The target is a C_GCAxxG_C_C family protein from Eubacteriales.

Target sequence: MSKKVESAIDLFSNGSNCSQAVFATFCENYGINKEQAFKIACGFGGGIRSGEVCGAVSGAVMVIGLKYGNENFDDLEVKKLCCAKTVEFINCFKVKYNSIVCRELLGIDIFVGDGMKLANEKGLFKTTCVDMIRSAVEILEEQGY

Starting minibinder: DSAPELLERAINEALDNLRDNGFSERRVRLLRRELRRRTRGVDVRTLEQAESVVYRILAQYVV

The predicted pose of the binder on its target:
């Protein structure tokens, strides 16, 4: 297990959400300190508080943006590359999981009915959420981040 | 059991499961303090009701 995977899982264990864990693990390589990364990523946990896009995925996409994102609107080739890198990451993630959606990955919507209780009792944060964080970090490392 | 007793039982069970999910003791301790604060004075008559209250709050913090 790489140092970055260990770091991201440790952040999650100690209070971060999935998006904070992934984004903050890479952010300093690209000029963003960890406190800034925690603030930016805060709202992306819990699938954007709605069971939607997995926080590990949104955290990774923010890392991609730091490396490849266009700073100027006229930089159309830079924007095109960033979008291609994002699709590349998403495709790798989907090969493993067939989805990027929190409620689909967990098999439970944690914001509906007894969903949070069931996820907690089934150990899904230790199993599924940790696996999403590990995989997002591993894919990013493989792709050169 | 009284409402405070039911809420404390629900908190203990939820946090035991969070420890089993690998969350640090520091995080669990902070969540316990917040759960106690937010459930103070809440009226529940069953453990099921206490659990519903506790998990509604936890969903705001854990993910």
């Amino acid at each position: 297990m790489s140092k970055k995977v260990e770091s991201a899982i440790d952040l999650f264990s100690n209070g971060s959400n999935c998006s904070q864990a992934v984004f903050a693990t890479f952010c300093e390589n690209y000029g963003i300190n960890k406190e800034q990364a925690f603030k930016i990523a805060c709202g992306f946990g819990g699938g954007i508080r709605s069971g939607e896009v997995c926080g590990a995925v949104s955290g990774a996409v923010m890392v991609i943006g730091l490396k490849y994102g266009n700073e100027n609107f006229d930089d159309l080739e830079v924007k095109k590359l960033c979008c291609a890198k994002t699709v590349e990451f998403i495709n790798c993630f989907k090969v493993k999981y067939n989805s990027i959606v929190c409620r689909e990955l967990l098999g439970i919507d944690i914001f509906v009915g007894d969903g949070m209780k069931l996820a907690n009792e089934k150990g899904l944060f230790k199993t599924t959420c940790v696996d999403m964080i590990r995989s997002a970090v591993e894919i990013l490392e493989e792709q050169g981040y | 059991d009284s409402a405070p007793e039911l809420l404390e039982r629900a908190i203990n069970e939820a946090l035991d499961n969070l420890r089993d999910n690998g969350f640090s003791e520091r995080r669990v301790r902070l969540l316990r303090r917040e759960l106690r604060r937010r459930t103070r004075g809440v009226d529940v008559r069953t453990l099921e009701q206490a659990e519903s209250v506790v998990y509604r709050i936890l969903a705001q913090y854990v993910v």

All structures and binding changes here are computed predictions, and none comes from a laboratory measurement.

Binder Y55, in helix 3, rests against target M116, K117 and N120 and hydrogen-bonds to N120. Could Y55R boost binding?

Prediction: No, it likely reduces binding sharply. The mutant cannot be placed reliably on the target. Arginine may suffer from losing the ring's broad surface and bringing positive charge near target K117.

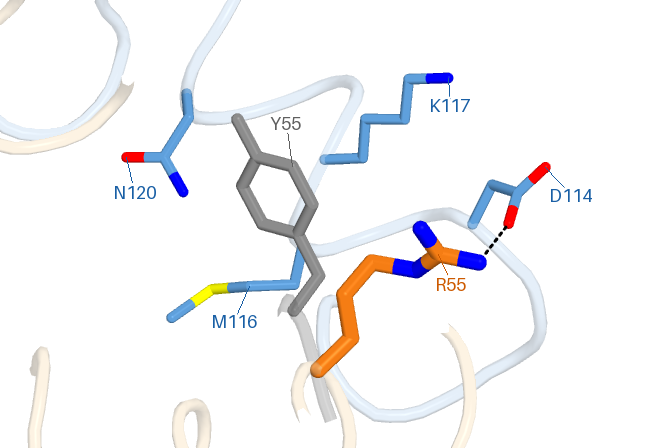
Y55R beside target M116, K117 and N120, with the old side chain gray, the new one orange and target residues blue. These views use one predicted model apiece and draw its polar contacts as dashes; only those that persist from model to model count as bonds in the text.

Binder F23, in the loop after helix 1, nestles against target F12, S13 and F125. Is the F23Y mutant worse at binding than the running best?

Prediction: Yes, it is worse. Tyrosine only grazes S13 and F125, and binder G22 and R27 lose hydrogen bonds to target S13 and G15. The added hydroxyl may fit this largely nonpolar patch poorly.

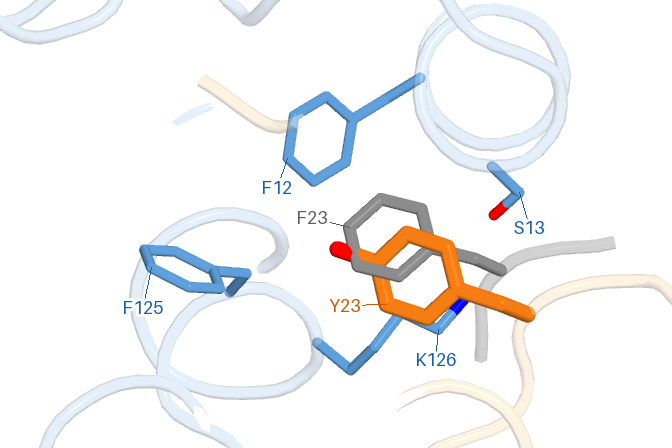
F23Y with target F12, S13 and F125.

How would you characterise F23W, which puts a larger ring against the same target F12, S13 and F125?

Prediction: Unfavourable, as binding suffers. Tryptophan keeps F12 and S13 but trades F125 for K126. Binder L58 gains contact with target M116, while binder N21 loses hydrogen bonds to target N120 and F125. The extra bulk probably disturbs its neighbours.

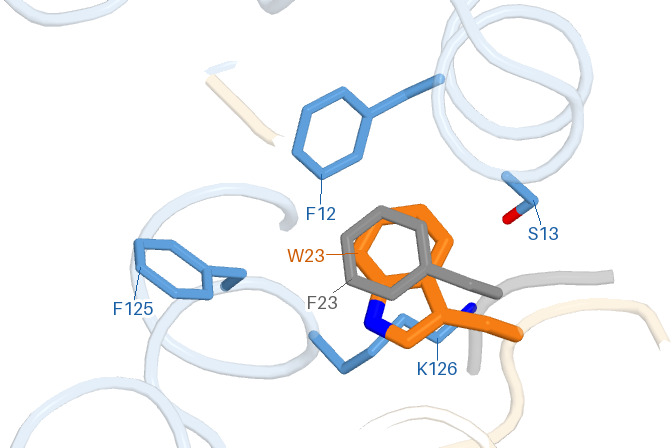
F23W with target F12, S13, F125 and K126.

Binder N17, in helix 1, touches target N120, the residue to which binder Y55 hydrogen-bonds. What do N17F and Y55F together do to affinity?

Prediction: Affinity decreases greatly, and no dependable bound arrangement emerges. Y55F removes the bonding hydroxyl, while N17F puts a bulky ring in place of a small amide. Either could be responsible.

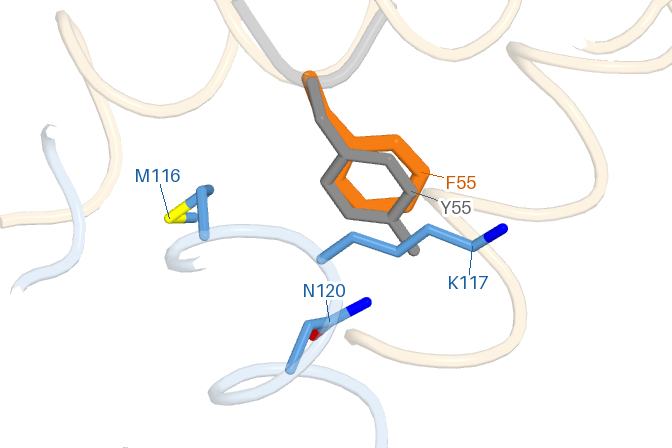
Y55F, from the double mutant, with target M116, K117 and N120.

Binder R27, in helix 2, lies against target N14 and G15 and hydrogen-bonds to the backbone of F12 and G15. Does pairing R27K with Y55I, at the tyrosine beside target M116, K117 and N120, lose or gain affinity?

Prediction: It loses a great deal, and the binder's position becomes uncertain. Lysine offers fewer hydrogen-bond donors, and isoleucine lacks both ring and hydroxyl. Their effects cannot be separated, though every mutant so far lacking Y55 has fared badly.

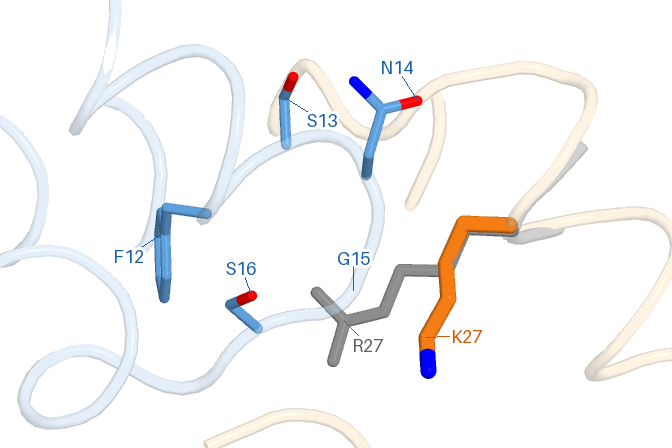
R27K, from the double mutant, with target F12, N14 and G15.

The binder's terminal V63 touches target G46, I110 and F125, and its backbone hydrogen-bonds to R49. Could V63D strengthen binding?

Prediction: No, binding likely stays level. Aspartate forms a salt bridge with target R49, touches target N17 and G45, and makes a backbone hydrogen bond with C18. Binder L58 also meets target M116. These gains may offset the loss of valine's nonpolar contacts and of hydrogen bonds from binder G22 and R27. The starting design remains the running best.

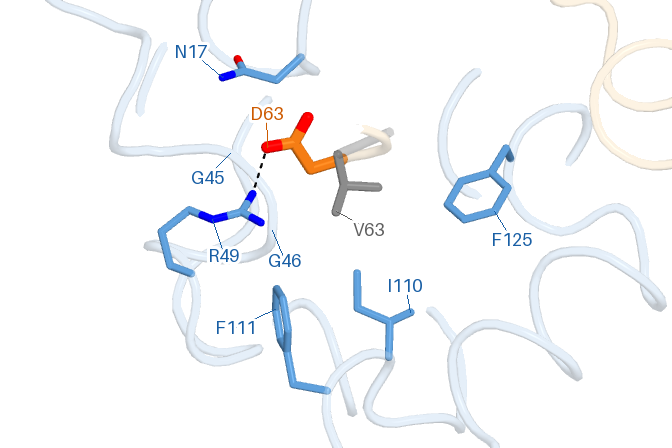
V63D with target N17, G45, R49, I110 and F125.

Binder N17 touches target N120, and binder F23 sits against target F12, S13 and F125. Does combining N17D with F23Y bind worse than the running best?

Prediction: Yes, far worse. The aspartate lies near the like charge of target E121, the tyrosine only brushes F125, and binder G22 loses its bond to S13. Since F23Y alone costs less, charge repulsion plausibly adds to the damage.

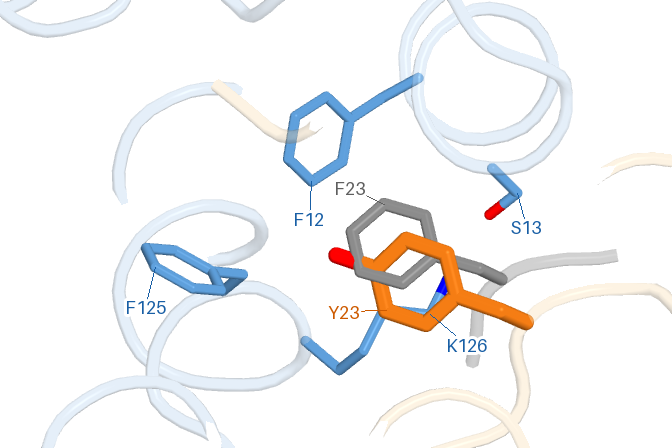
F23Y, from the double mutant, with target F12, S13 and F125.

Binder L18, in helix 1, leans on target N120. How would you describe the effect of L18M?

Prediction: Neutral, with binding essentially unaltered. Methionine keeps the N120 contact, and binder N17 now touches target E121. One medium-sized nonpolar side chain seems to serve as well as the other.

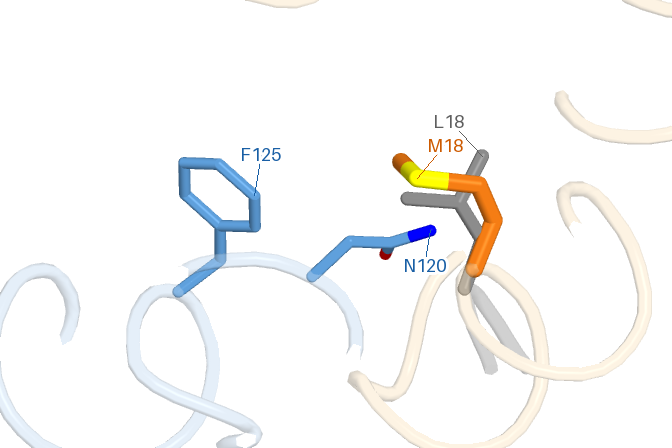
L18M with target N120 and F125.

Binder V62, just past helix 3, touches target M116 and F125, while binder F23 meets target F12, S13 and F125. How do F23V and V62F together affect affinity?

Prediction: Affinity decreases steeply. The new F62 keeps valine's partners, but V23 scarcely reaches S13. Binder N21 loses its hold on target F125, and G22 its bond to S13. Shrinking residue 23 probably leaves a gap, although crowding from F62 may contribute.

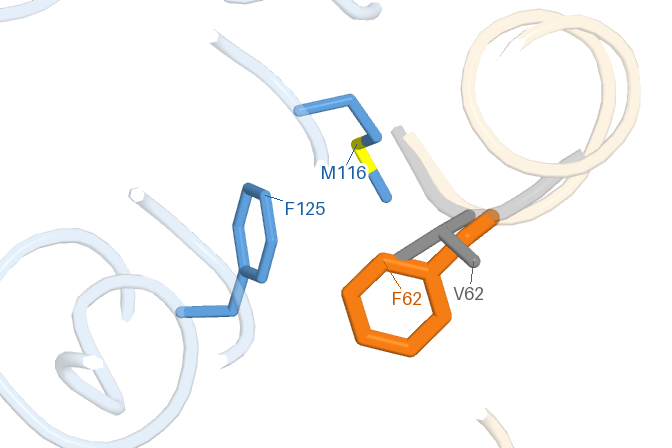
V62F, from the double mutant, with target M116 and F125.

Binder L58, in helix 3, makes only glancing contact with target M116. Can you tell whether L58R loses or gains affinity?

Prediction: It loses heavily, leaving no trustworthy model of the complex. So faint a contact hardly explains this. A long, charged side chain may be hard to accommodate near M116, or it may unsettle the binder's own fold.

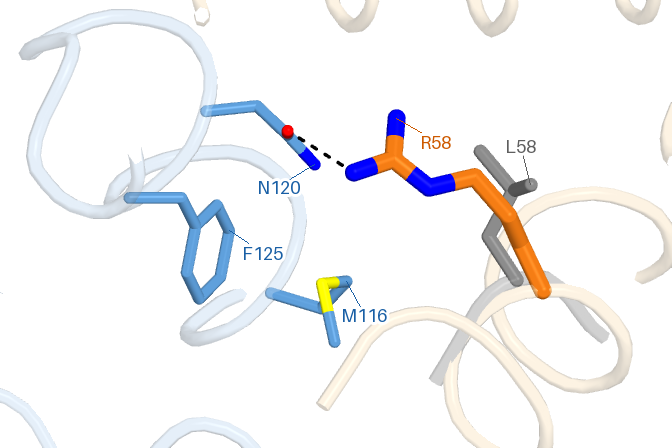
L58R with target M116, N120 and F125.

Binder N21, at the end of helix 1, hydrogen-bonds to the backbone of target N120, F125 and K126 and to the N120 side chain. It also lies against G123, F125 and K126. Could N21T improve binding?

Prediction: No, it likely reduces binding. Threonine still touches G123 and K126 but makes none of those hydrogen bonds. Its short, branched side chain probably cannot match an amide, which both donates and accepts bonds at a longer reach.

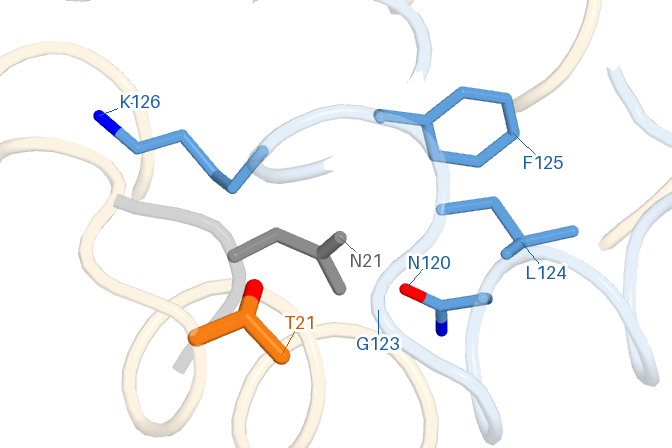
N21T with target N120, G123, F125 and K126.

Take the same asparagine, bonded to target N120, F125 and K126. Is the N21Q mutant a weaker binder than the running best?

Prediction: No, it is better. Glutamine keeps the same partners, while binder N17 loses contact with target N120 and binder G22 its bond to S13. The contacts do not explain the gain, though a longer amide might bond with less strain. N21Q is carried forward into the running best.

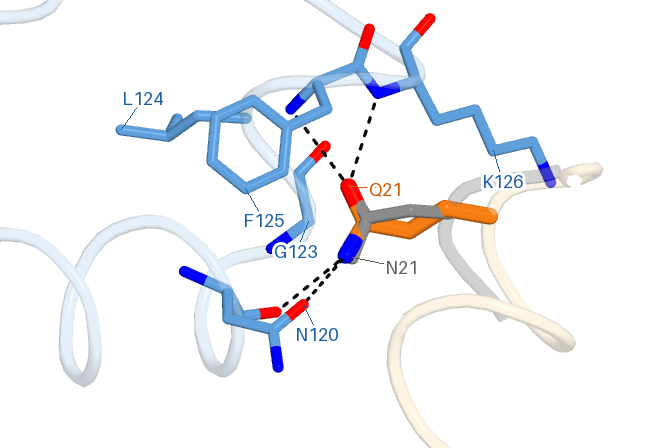
N21Q with target N120, G123, F125 and K126.

Binder A59, in helix 3, sits against target F111 and M116, with a backbone hydrogen bond to R49. How would you characterise A59Q?

Prediction: Neutral, as binding is about the same. Glutamine keeps these contacts and adds a hydrogen bond to the backbone of target I110, and binder N17 regains target N120. The new bond may only repay the cost of ordering a flexible side chain. Alanine stays.

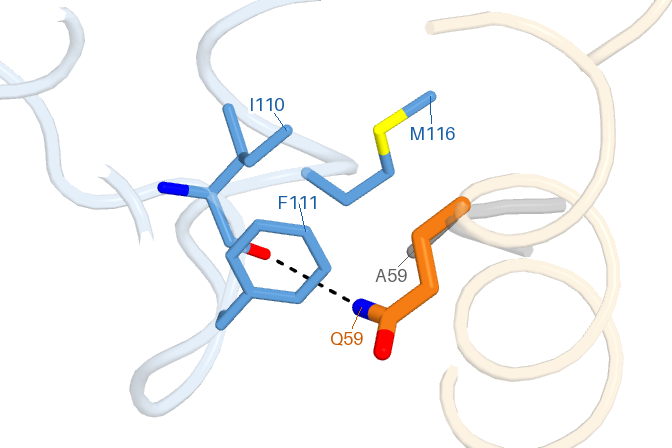
A59Q with target I110, F111 and M116.

Return to binder V63, against target G46, I110 and F125 and bonded through its backbone to R49. What does V63I do to affinity?

Prediction: Affinity increases. Isoleucine keeps those contacts, reaches target F12, C18 and C129, and adds a backbone hydrogen bond with G46. Binder G22 recovers its bond to S13. The extra carbon appears to fill a nonpolar pocket more fully. V63I joins N21Q in the running best.

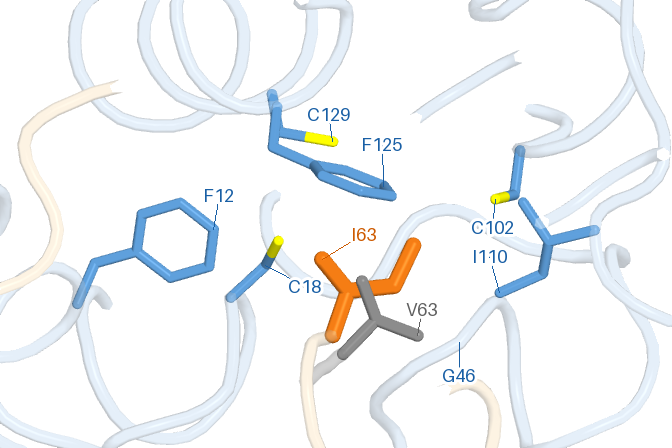
V63I with target F12, C18, G46, I110, F125 and C129.

Binder I63 now contacts target F12, C18, G46, I110, F125 and C129. Does I63G lose or gain affinity relative to the running best?

Prediction: It loses affinity. Glycine retains only the backbone bond with G46, and binder G22, F23 and R27 lose interactions with target S13 and S16. Emptying the pocket probably loosens the neighbouring interface too.

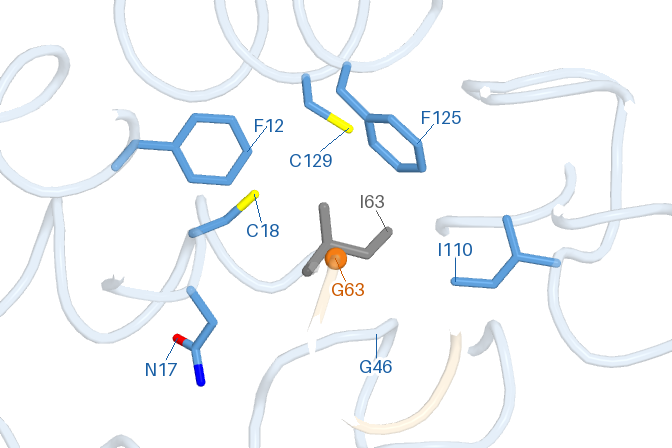
I63G with target F12, C18, G46, I110, F125 and C129.

The same isoleucine, seated among target F12, C18 and C129, also bonds through its backbone to G46 and R49. Could I63E boost binding?

Prediction: No, it likely weakens binding. Glutamate touches G46, I110 and F125 and keeps the R49 backbone bond, but gives up F12, C18, C129 and the bond with G46. Unlike aspartate earlier, it forms no salt bridge, so its charge seems to go uncompensated.

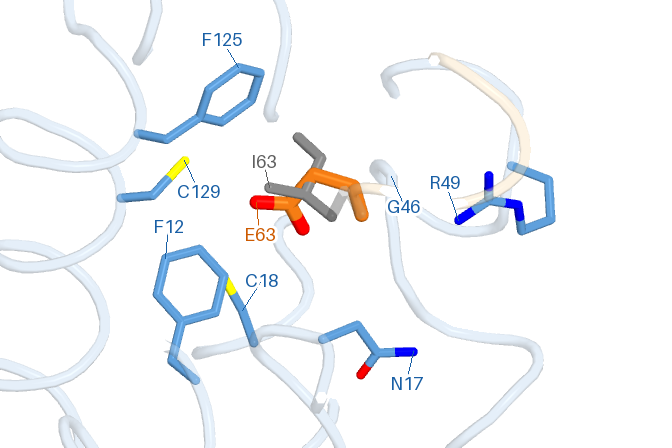
I63E with target F12, C18, G46, R49, F125 and C129.

In the running best, binder R27 lies on target N14 and G15 and hydrogen-bonds to the backbone of F12 and S16, while I63 occupies the pocket by F12, F125 and C129. Is a mutant with R27W and I63L worse at binding?

Prediction: No, it is better. Tryptophan rests on N14 and G15 without arginine's hydrogen bonds. Leucine keeps F12, F125, C129 and the R49 backbone bond but leaves C18, G46 and I110. Fewer contacts do not explain the gain. A flat ring may cover G15 well, or leucine may sit more comfortably, but neither mutation is tested alone. Both are carried forward.

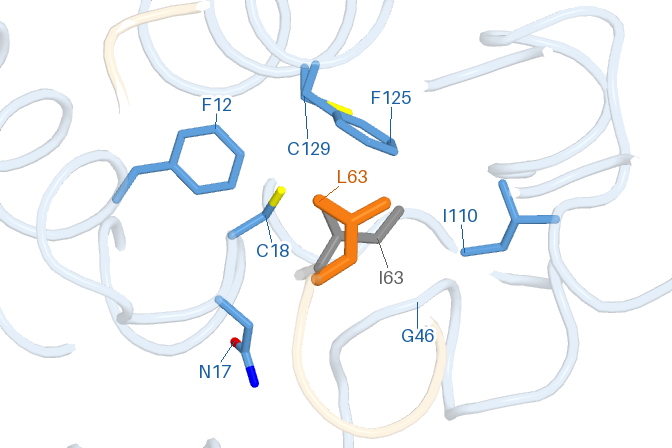
I63L, from the double mutant, with target F12, F125 and C129.

The best design overall carries N21Q, R27W and V63L relative to the start. It is predicted to bind far better, with a confidently modelled interface.

Final sequence: DSAPELLERAINEALDNLRDQGFSERWVRLLRRELRRRTRGVDVRTLEQAESVVYRILAQYVL

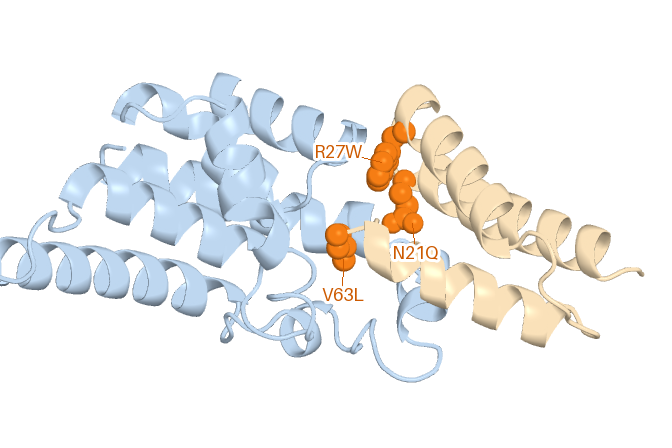
The final complex, with the target pale blue, the binder pale orange and the side chains that differ from the start as orange spheres.

So what does this target want? The predictions favor an amide at binder position 21, preferably glutamine, to bond with target N120, F125 and K126. They favor phenylalanine at 23 against target F12, S13 and F125, and tyrosine at 55 along target M116, K117 and N120. At 63 they favor a sizeable aliphatic side chain reaching target F12, F125 and C129: isoleucine, or leucine when paired with tryptophan at 27 over target N14 and G15.

Methionine at binder position 18 and glutamine at 59 are predicted to be tolerated, and aspartate at 63 only matches valine. The predictions argue against arginine at 55 or 58, larger rings at 23, threonine at 21, glycine or glutamate at 63, and probably a negative charge at 17, close to target E121.